How does a binder grip a surface where small hydrophobic patches sit among acidic side chains and exposed backbone? That is the problem at this largely helical site on an OmpA family protein from Xanthomonadaceae, and the binder is a nanobody. All structures and binding effects here are computed rather than measured, and may be mistaken.

Target sequence: MQAGADSKATLYFEVGSAALPADFETALSGVYHRMQRDPALKARVSGFHDRSGDPAANAELAKQRASVVHDWLIAQGIAAERVSMDKPAETTGDGNANDARRVEVLVE

Starting nanobody, numbered sequentially rather than by an antibody scheme: EVQLVESGGGLVQPGRSLTLSCAASGFTVSDKPMGWYRQAPGKQRELVAAILAGDLIYADSVKGRFTISRDNAKNSIYLQMNSLRPEDTALYYCAAIFKDISVTYWGQGTQVTVSS

The predicted pose of the binder on its target:
């Protein structure tokens, strides 16, 4: 029963980079405001990578991407215990590589 | 023991510049996300600038006027504040995020007052 409010945000990253994308504030605004309004909510930050290349390097880059998003939420005033990071994950299915290089923020 | 000690605040005229320093001990400044925050009387503390894994983040109100930097040799971060305005008057804090233990460490702050 988690429908109705902004419960997920997705940021897409450039190849080989963990730099925050230019639209990151817009992409995160809904999740951030929902977290601000309801102090009981928590966020889970997950980094994803595609199947190509070296799996260990991809996992490290996905972790770095998730870390910068996690740190941004905390820097904006969300209590650190409310924001967790999942292990990096490989995207499954038929999406193109550009869609796989992402960080998802799930409010729960 | 983690400590953050801010310095460099003071009373300045509008349009002038100040440089704030934050000396860190008990950890290496390049290992942690760090930032400057400020709190004016009667207002909530707000982010001014941060270094997050090489990304430089600035509040809209200070973009183009303030610059955050890090000096690893001195284990310090700095805030260069140019073109100061009365609304920049606040107590400025340095902070470091230790996400492994879910703690943010804060300094005690340094006062900046911009007034004629």
């Amino acid at each position: 029963m988690q429908a109705g409010a902004d419960s997920k945000a997705t940021l897409y990253f450039e190849v080989g980079s963990a730099a925050l994308p230019a639209d990151f504030e817009t992409a995160l605004s809904g999740v951030y405001h929902r977290m601000q309004r309801d102090p009981a909510l928590k966020a889970r930050v997950s980094g994803f990578h595609d199947r190509s290349g070296d799996p260990a390097a991809n996992a490290e880059l996905a972790k770095q991407r998730a870390s910068v998003v996690h740190d941004w939420l905390i820097a904006q005033g969300i209590a650190a215990e409310r924001v967790s990071m999942d292990k990096p994950a490989e995207t499954t299915g038929d999406g193109n590589a550009n869609d796989a290089r992402r960080v998802e923020v799930l409010v729960e | 023991e983690v400590q953050l000690v801010e310095s460099g605040g003071g009373l300045v005229q509008p349009g002038r510049s100040l440089t704030l320093s934050c000396a860190a001990s008990g950890f290496t400044v390049s290992d942690k996300p760090m930032g400057w925050y400020r709190q004016a009387p009667g207002k909530q503390r707000e982010l001014v600038a941060a270094i997050l894994a090489g990304d430089l983040i600035y509040a809209d109100s200070v973009k183009g006027r303030f610059t955050i930097s890090r000096d690893n040799a001195k284990n310090s971060i700095y805030l260069q504040m140019n073109s100061l305005r009365p609304e920049d008057t606040a107590l400025y804090y340095c902070a470091a995020i230790f996400k492994d233990i879910s703690v943010t460490y804060w300094g005690q702050g340094t006062q900046v007052t911009v007034s004629s």

Initially, the binder's Pro33 in CDR1 meets target Asp71, while framework Tyr37 and Leu47 meet target Ala75. CDR2 reaches from the target's Leu20 loop to Trp72, and CDR3 contacts target residues between His70 and Ala80.

How is K99F predicted to change binding? It erodes binding sharply. The binder's Lys99 in CDR3 lies against target His70 and forms a salt bridge with target Asp71. With phenylalanine, no reliable pose emerges, plausibly because the ring cannot replace that charge pairing.

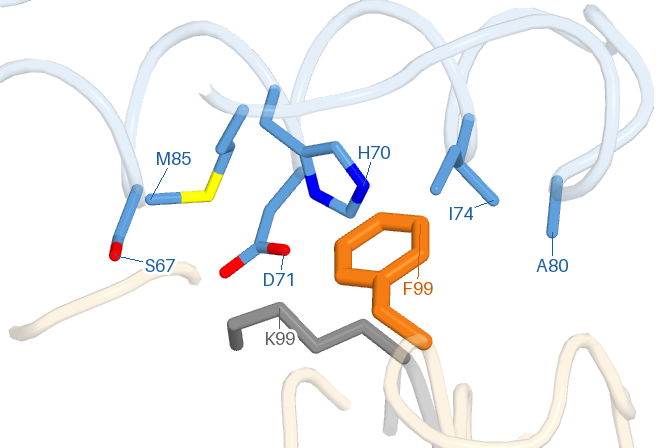
K99F overlaid on the earlier pose, with the old side chain gray, the new one orange and target residues, including His70 and Asp71, blue. Here and below, any dashes link polar atoms that lie close in one sampled model; the description keeps to bonds found in a majority of the models.

Say we put L52A and D55L into CDR2. Gain, loss or no real change? A predicted loss, with the pose uncertain. Alanine shortens a leucine that touches target Asp71 and Trp72, while D55L replaces a residue hydrogen-bonded to the target's Leu20 backbone. Either could be responsible.

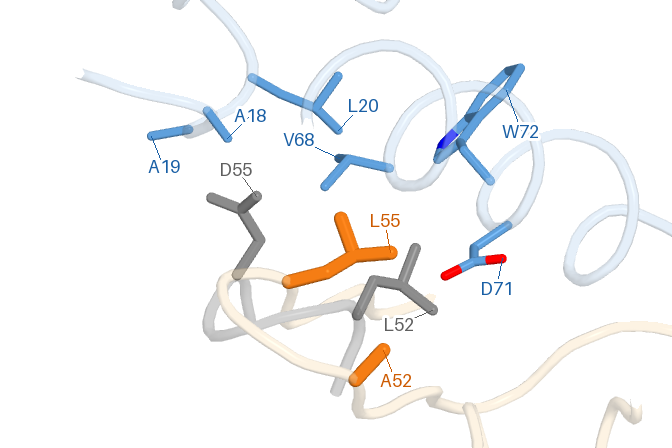
L52A and D55L near target Ala19, Leu20, Asp71 and Trp72.

What do D55L and S102K do to the bound state? It is predicted to be stabilised, and this variant becomes the current lead. Binder Leu55 loses the hydrogen bond and only grazes the target, while position 102 in CDR3 trades target Ala80 for Glu81. Lysine beside that acid may outweigh the losses, which include binder Ile97's contact with target Ala75, but neither mutation is isolated.

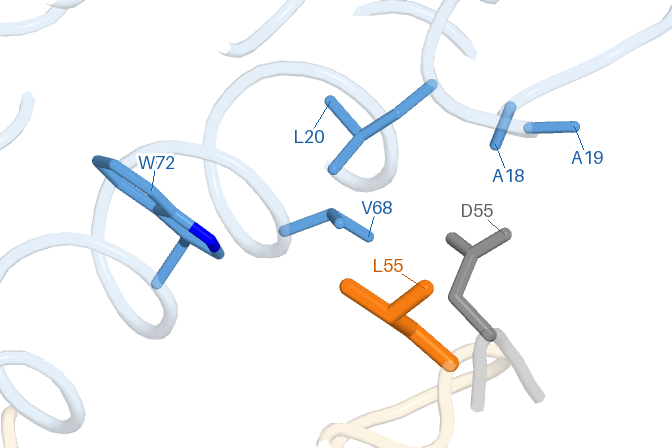
D55L beside target Leu20, Val68 and Trp72.

How do I57V and K102L alter binding? Predicted binding falls steeply, and no dependable pose remains. Valine trims the CDR2 side chain touching target Trp72, and leucine removes the positive charge beside target Glu81. Both could matter.

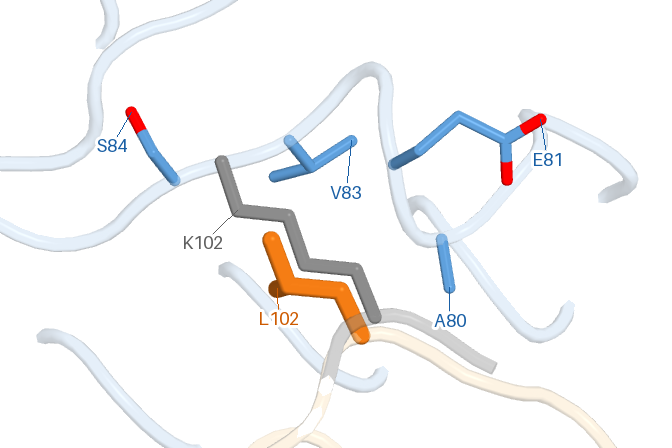
K102L with target Ala80 and Glu81.

Suppose we introduce A53K and I97V. Gain, loss or neither? A large predicted loss, with no clear placement. Lysine may crowd the spot where binder Ala53 brushes target Val68, while valine may shorten CDR3's reach to target Ile74.

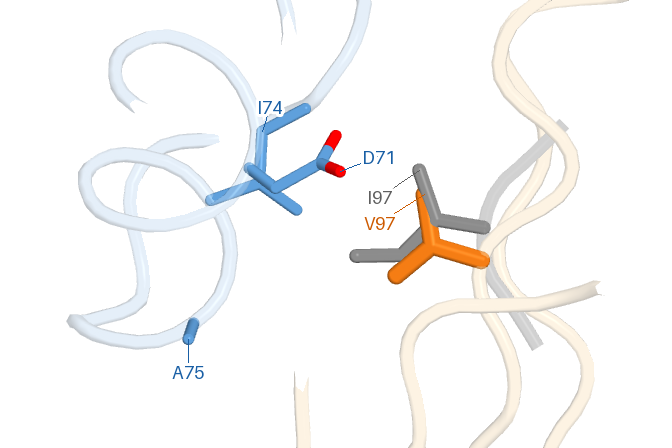
I97V near target Asp71, Ile74 and Ala75.

How would you characterise the impact of L52T with K102S? The modelled complex is strongly destabilised, its geometry unresolved. Threonine offers target Trp72 a shorter, more polar partner, and serine offers target Glu81 no opposite charge, so both contacts may suffer.

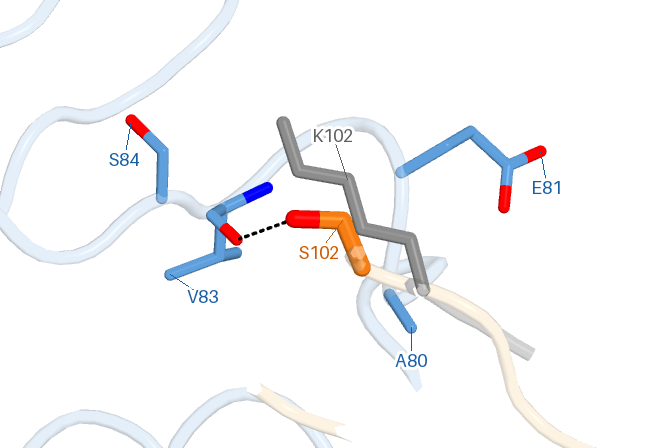
K102S beside target Ala80 and Glu81.

What does L52Y alone do to binding? It greatly weakens predicted binding. Leucine fits against target Asp71 and Trp72, where a tyrosine ring may be too bulky, though there is no trustworthy pose to confirm this.

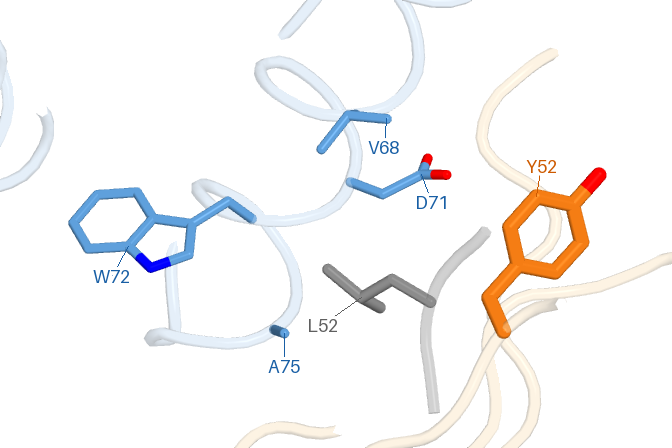
L52Y overlaid on the earlier pose, near target Asp71 and Trp72.

Say we try L52V instead. Gain, loss or no real change? A large predicted loss, without a settled pose. Valine is hydrophobic but a carbon shorter than leucine, suggesting that contact with target Asp71 and Trp72 also requires reach.

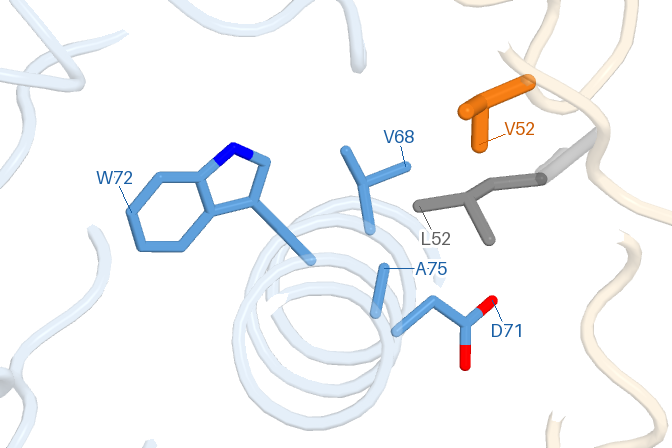
L52V with target Val68, Asp71 and Trp72.

How does the bound state respond to L52V plus K99Q? It is heavily destabilised in the prediction, and placement is again uncertain. Glutamine cannot keep the salt bridge to target Asp71, but L52V is damaging alone, so the cost of K99Q is unknown.

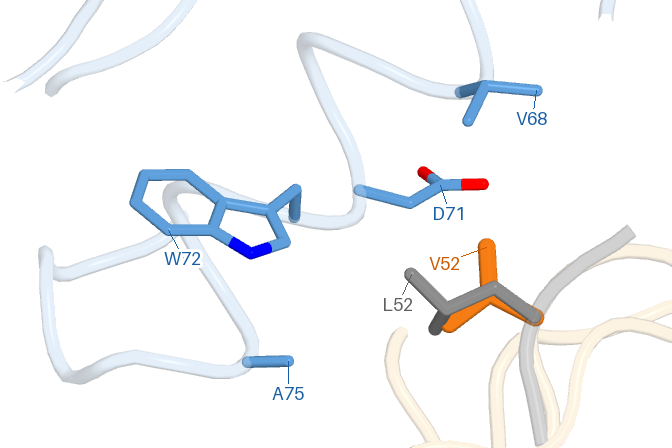
L52V from this pair, overlaid on the earlier pose by target Asp71 and Trp72.

How do L55D and V103K change binding? They boost predicted binding, and both carry forward into the current lead. Binder Asp55 restores the hydrogen bond to the target's Leu20 backbone. Binder Leu47 and Ile97 regain target Ala75, and binder Ile57 regains target Phe24. In CDR3, Val103 skims target Ala80, whereas Lys103 has no lasting contact. This points toward Asp55, although the pair shares the credit.

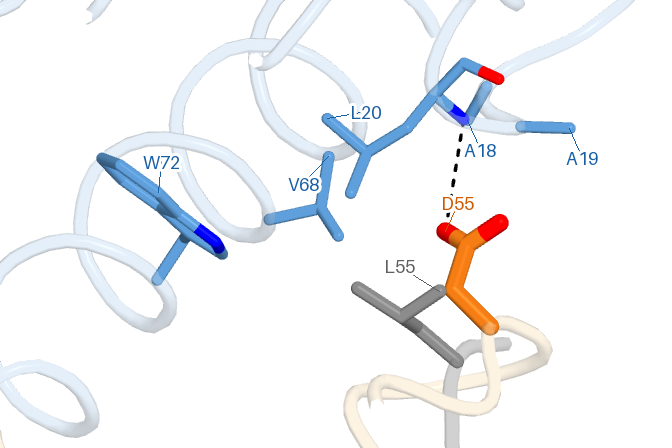
L55D beside target Ala18, Ala19 and Leu20.

Suppose we build T104W into CDR3. Gain, loss or neither? A predicted loss. Threonine hardly reaches target Ile74, whereas tryptophan lies against both Ile74 and Ala75. Binder Lys99 gains packing with target Asp71, but binder Ile97 loses target Ala75, so the ring may compete with a useful neighbour.

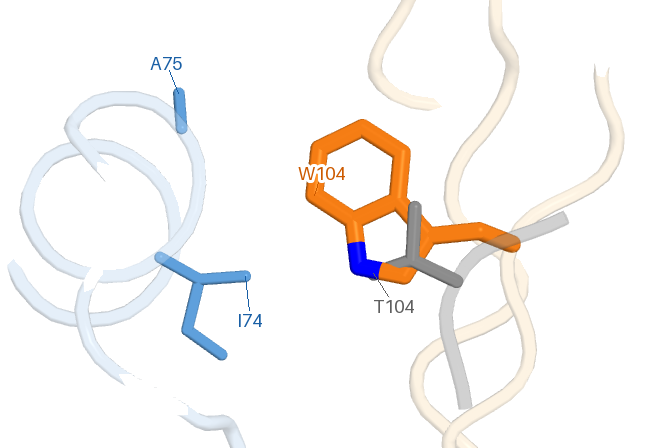
T104W with target Ile74 and Ala75.

What is the impact of L52I on the bound state? The modelled complex is stabilised, making this variant the current lead. Isoleucine keeps target Asp71 and Trp72 and adds Val68, while binder Lys99 gains packing against that same aspartate. Since valine, branched at the same carbon, fares poorly, the benefit probably needs isoleucine's length as well as its shape.

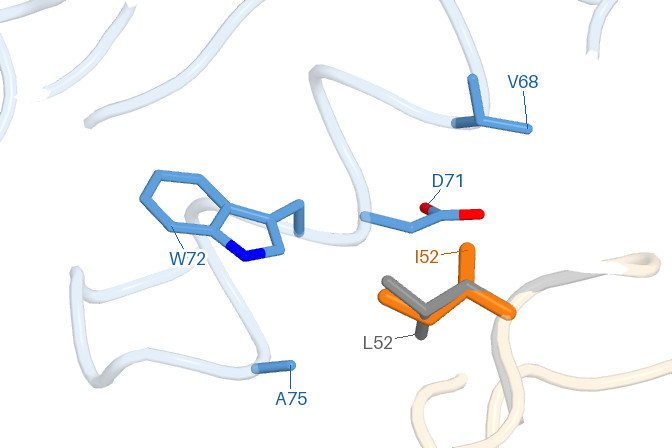
L52I among target Val68, Asp71 and Trp72.

How do D55N and K102D affect binding? They severely erode predicted binding. Binder Asn55 keeps the backbone hydrogen bond but loses target Ala19. Binder Asp102 keeps target Ala80 but loses Glu81, plausibly through charge repulsion. Elsewhere, binder Leu47 leaves target Ala75, and binder Lys99 adds a hydrogen bond to target Ser67 that evidently does not compensate.

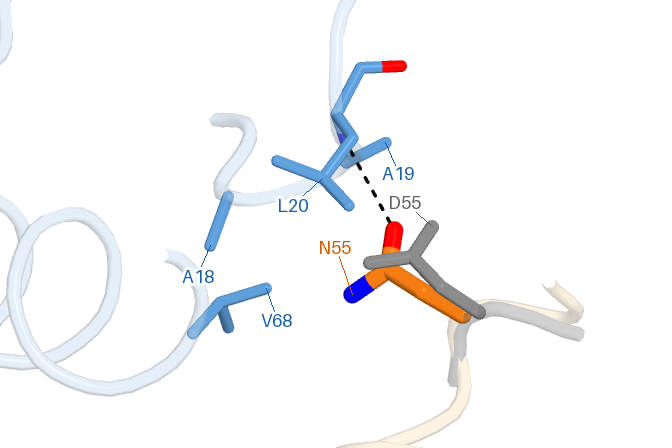
D55N near target Ala19 and Leu20.

Say we make T104S. Gain, loss or no real change? No real change is predicted, and the current lead keeps threonine. Serine gives up only a glancing contact with target Ile74, which apparently contributes little.

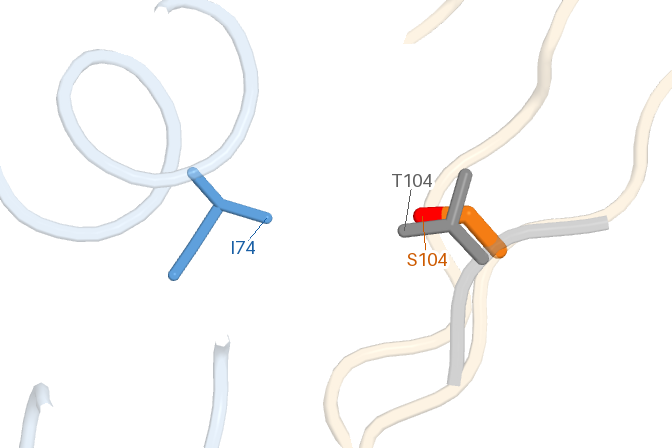
T104S beside target Ile74.

How would you describe the bound state after I57Y and K102Y? It is predicted to be much less stable. Binder Tyr57 keeps target Phe24 but trades Trp72 for Leu20, and binder Asp55 loses its hold on that loop, perhaps displaced by the ring. Binder Tyr102 also loses target Glu81, so the cause may be shared.

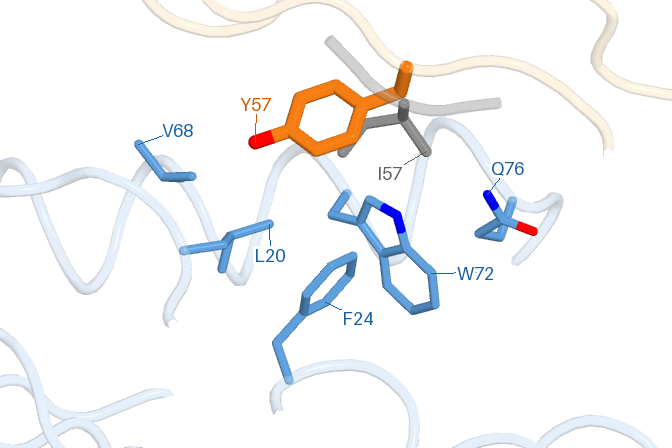
I57Y with target Leu20, Phe24 and Trp72.

What do D55S and K102I do to binding? Predicted binding drops sharply. Binder Ser55 retains the backbone hydrogen bond but no longer nestles against target Ala19 and Leu20. Binder Ile102 still touches target Ala80 and Glu81, though without a charge. Lost packing, lost attraction or both may explain the drop.

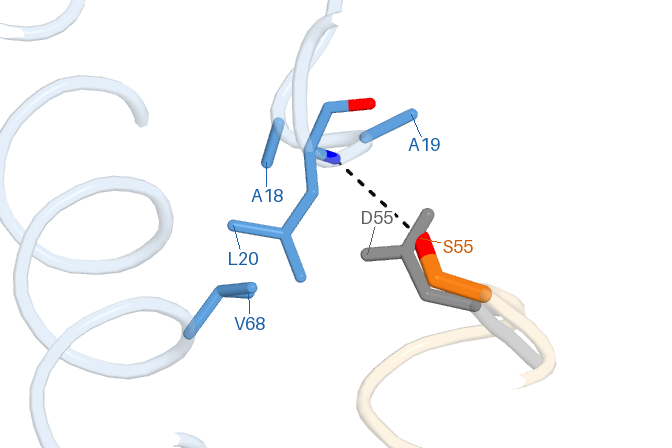
D55S near target Ala19 and Leu20.

The best variant overall carries L52I, S102K and V103K. Its predicted binding is far better than the start's, with moderate confidence in the modelled interface.

Final sequence: EVQLVESGGGLVQPGRSLTLSCAASGFTVSDKPMGWYRQAPGKQRELVAAIIAGDLIYADSVKGRFTISRDNAKNSIYLQMNSLRPEDTALYYCAAIFKDIKKTYWGQGTQVTVSS

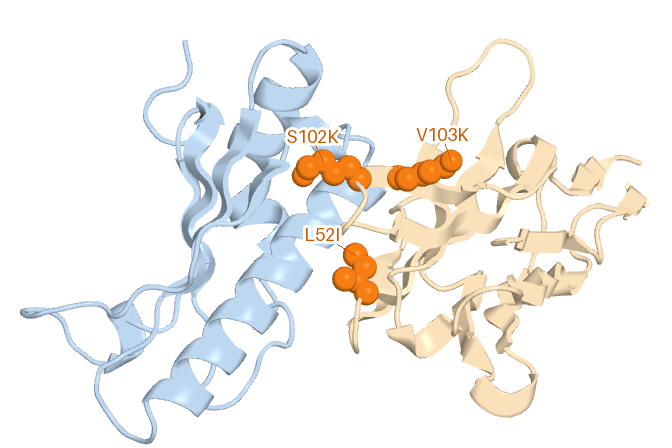
The final complex, with the target pale blue, the binder pale orange and side chains that differ from the start as orange spheres.

The predictions favor a closely fitted hydrophobic centre flanked by polar partners. Binder position 52 prefers isoleucine against target Val68, Asp71 and Trp72, with leucine next. Lys99 supplies the salt bridge to target Asp71. Lysine at 102 beside target Glu81 and aspartate at 55 against the target's Leu20 backbone also appear favored, although that evidence comes from paired mutations.

Binder Ile57 and Ile97 provide aliphatic contacts, the former with target Phe24 and Trp72, the latter with target Ile74 and Ala75. The binder's Pro33, Leu47, Tyr37 (hydrogen-bonded to the target's Ala75 backbone) and Lys63 (salt-bridged to target Glu25) complete the interface but are untested, as is binder Asp60, a like charge near that glutamate.

The predictions argue against shortening position 52, removing the positive charge at 99 or 102, and placing aromatic rings at 52, 99, 104 or possibly 57. At this site they favor matched shape and charge over added bulk.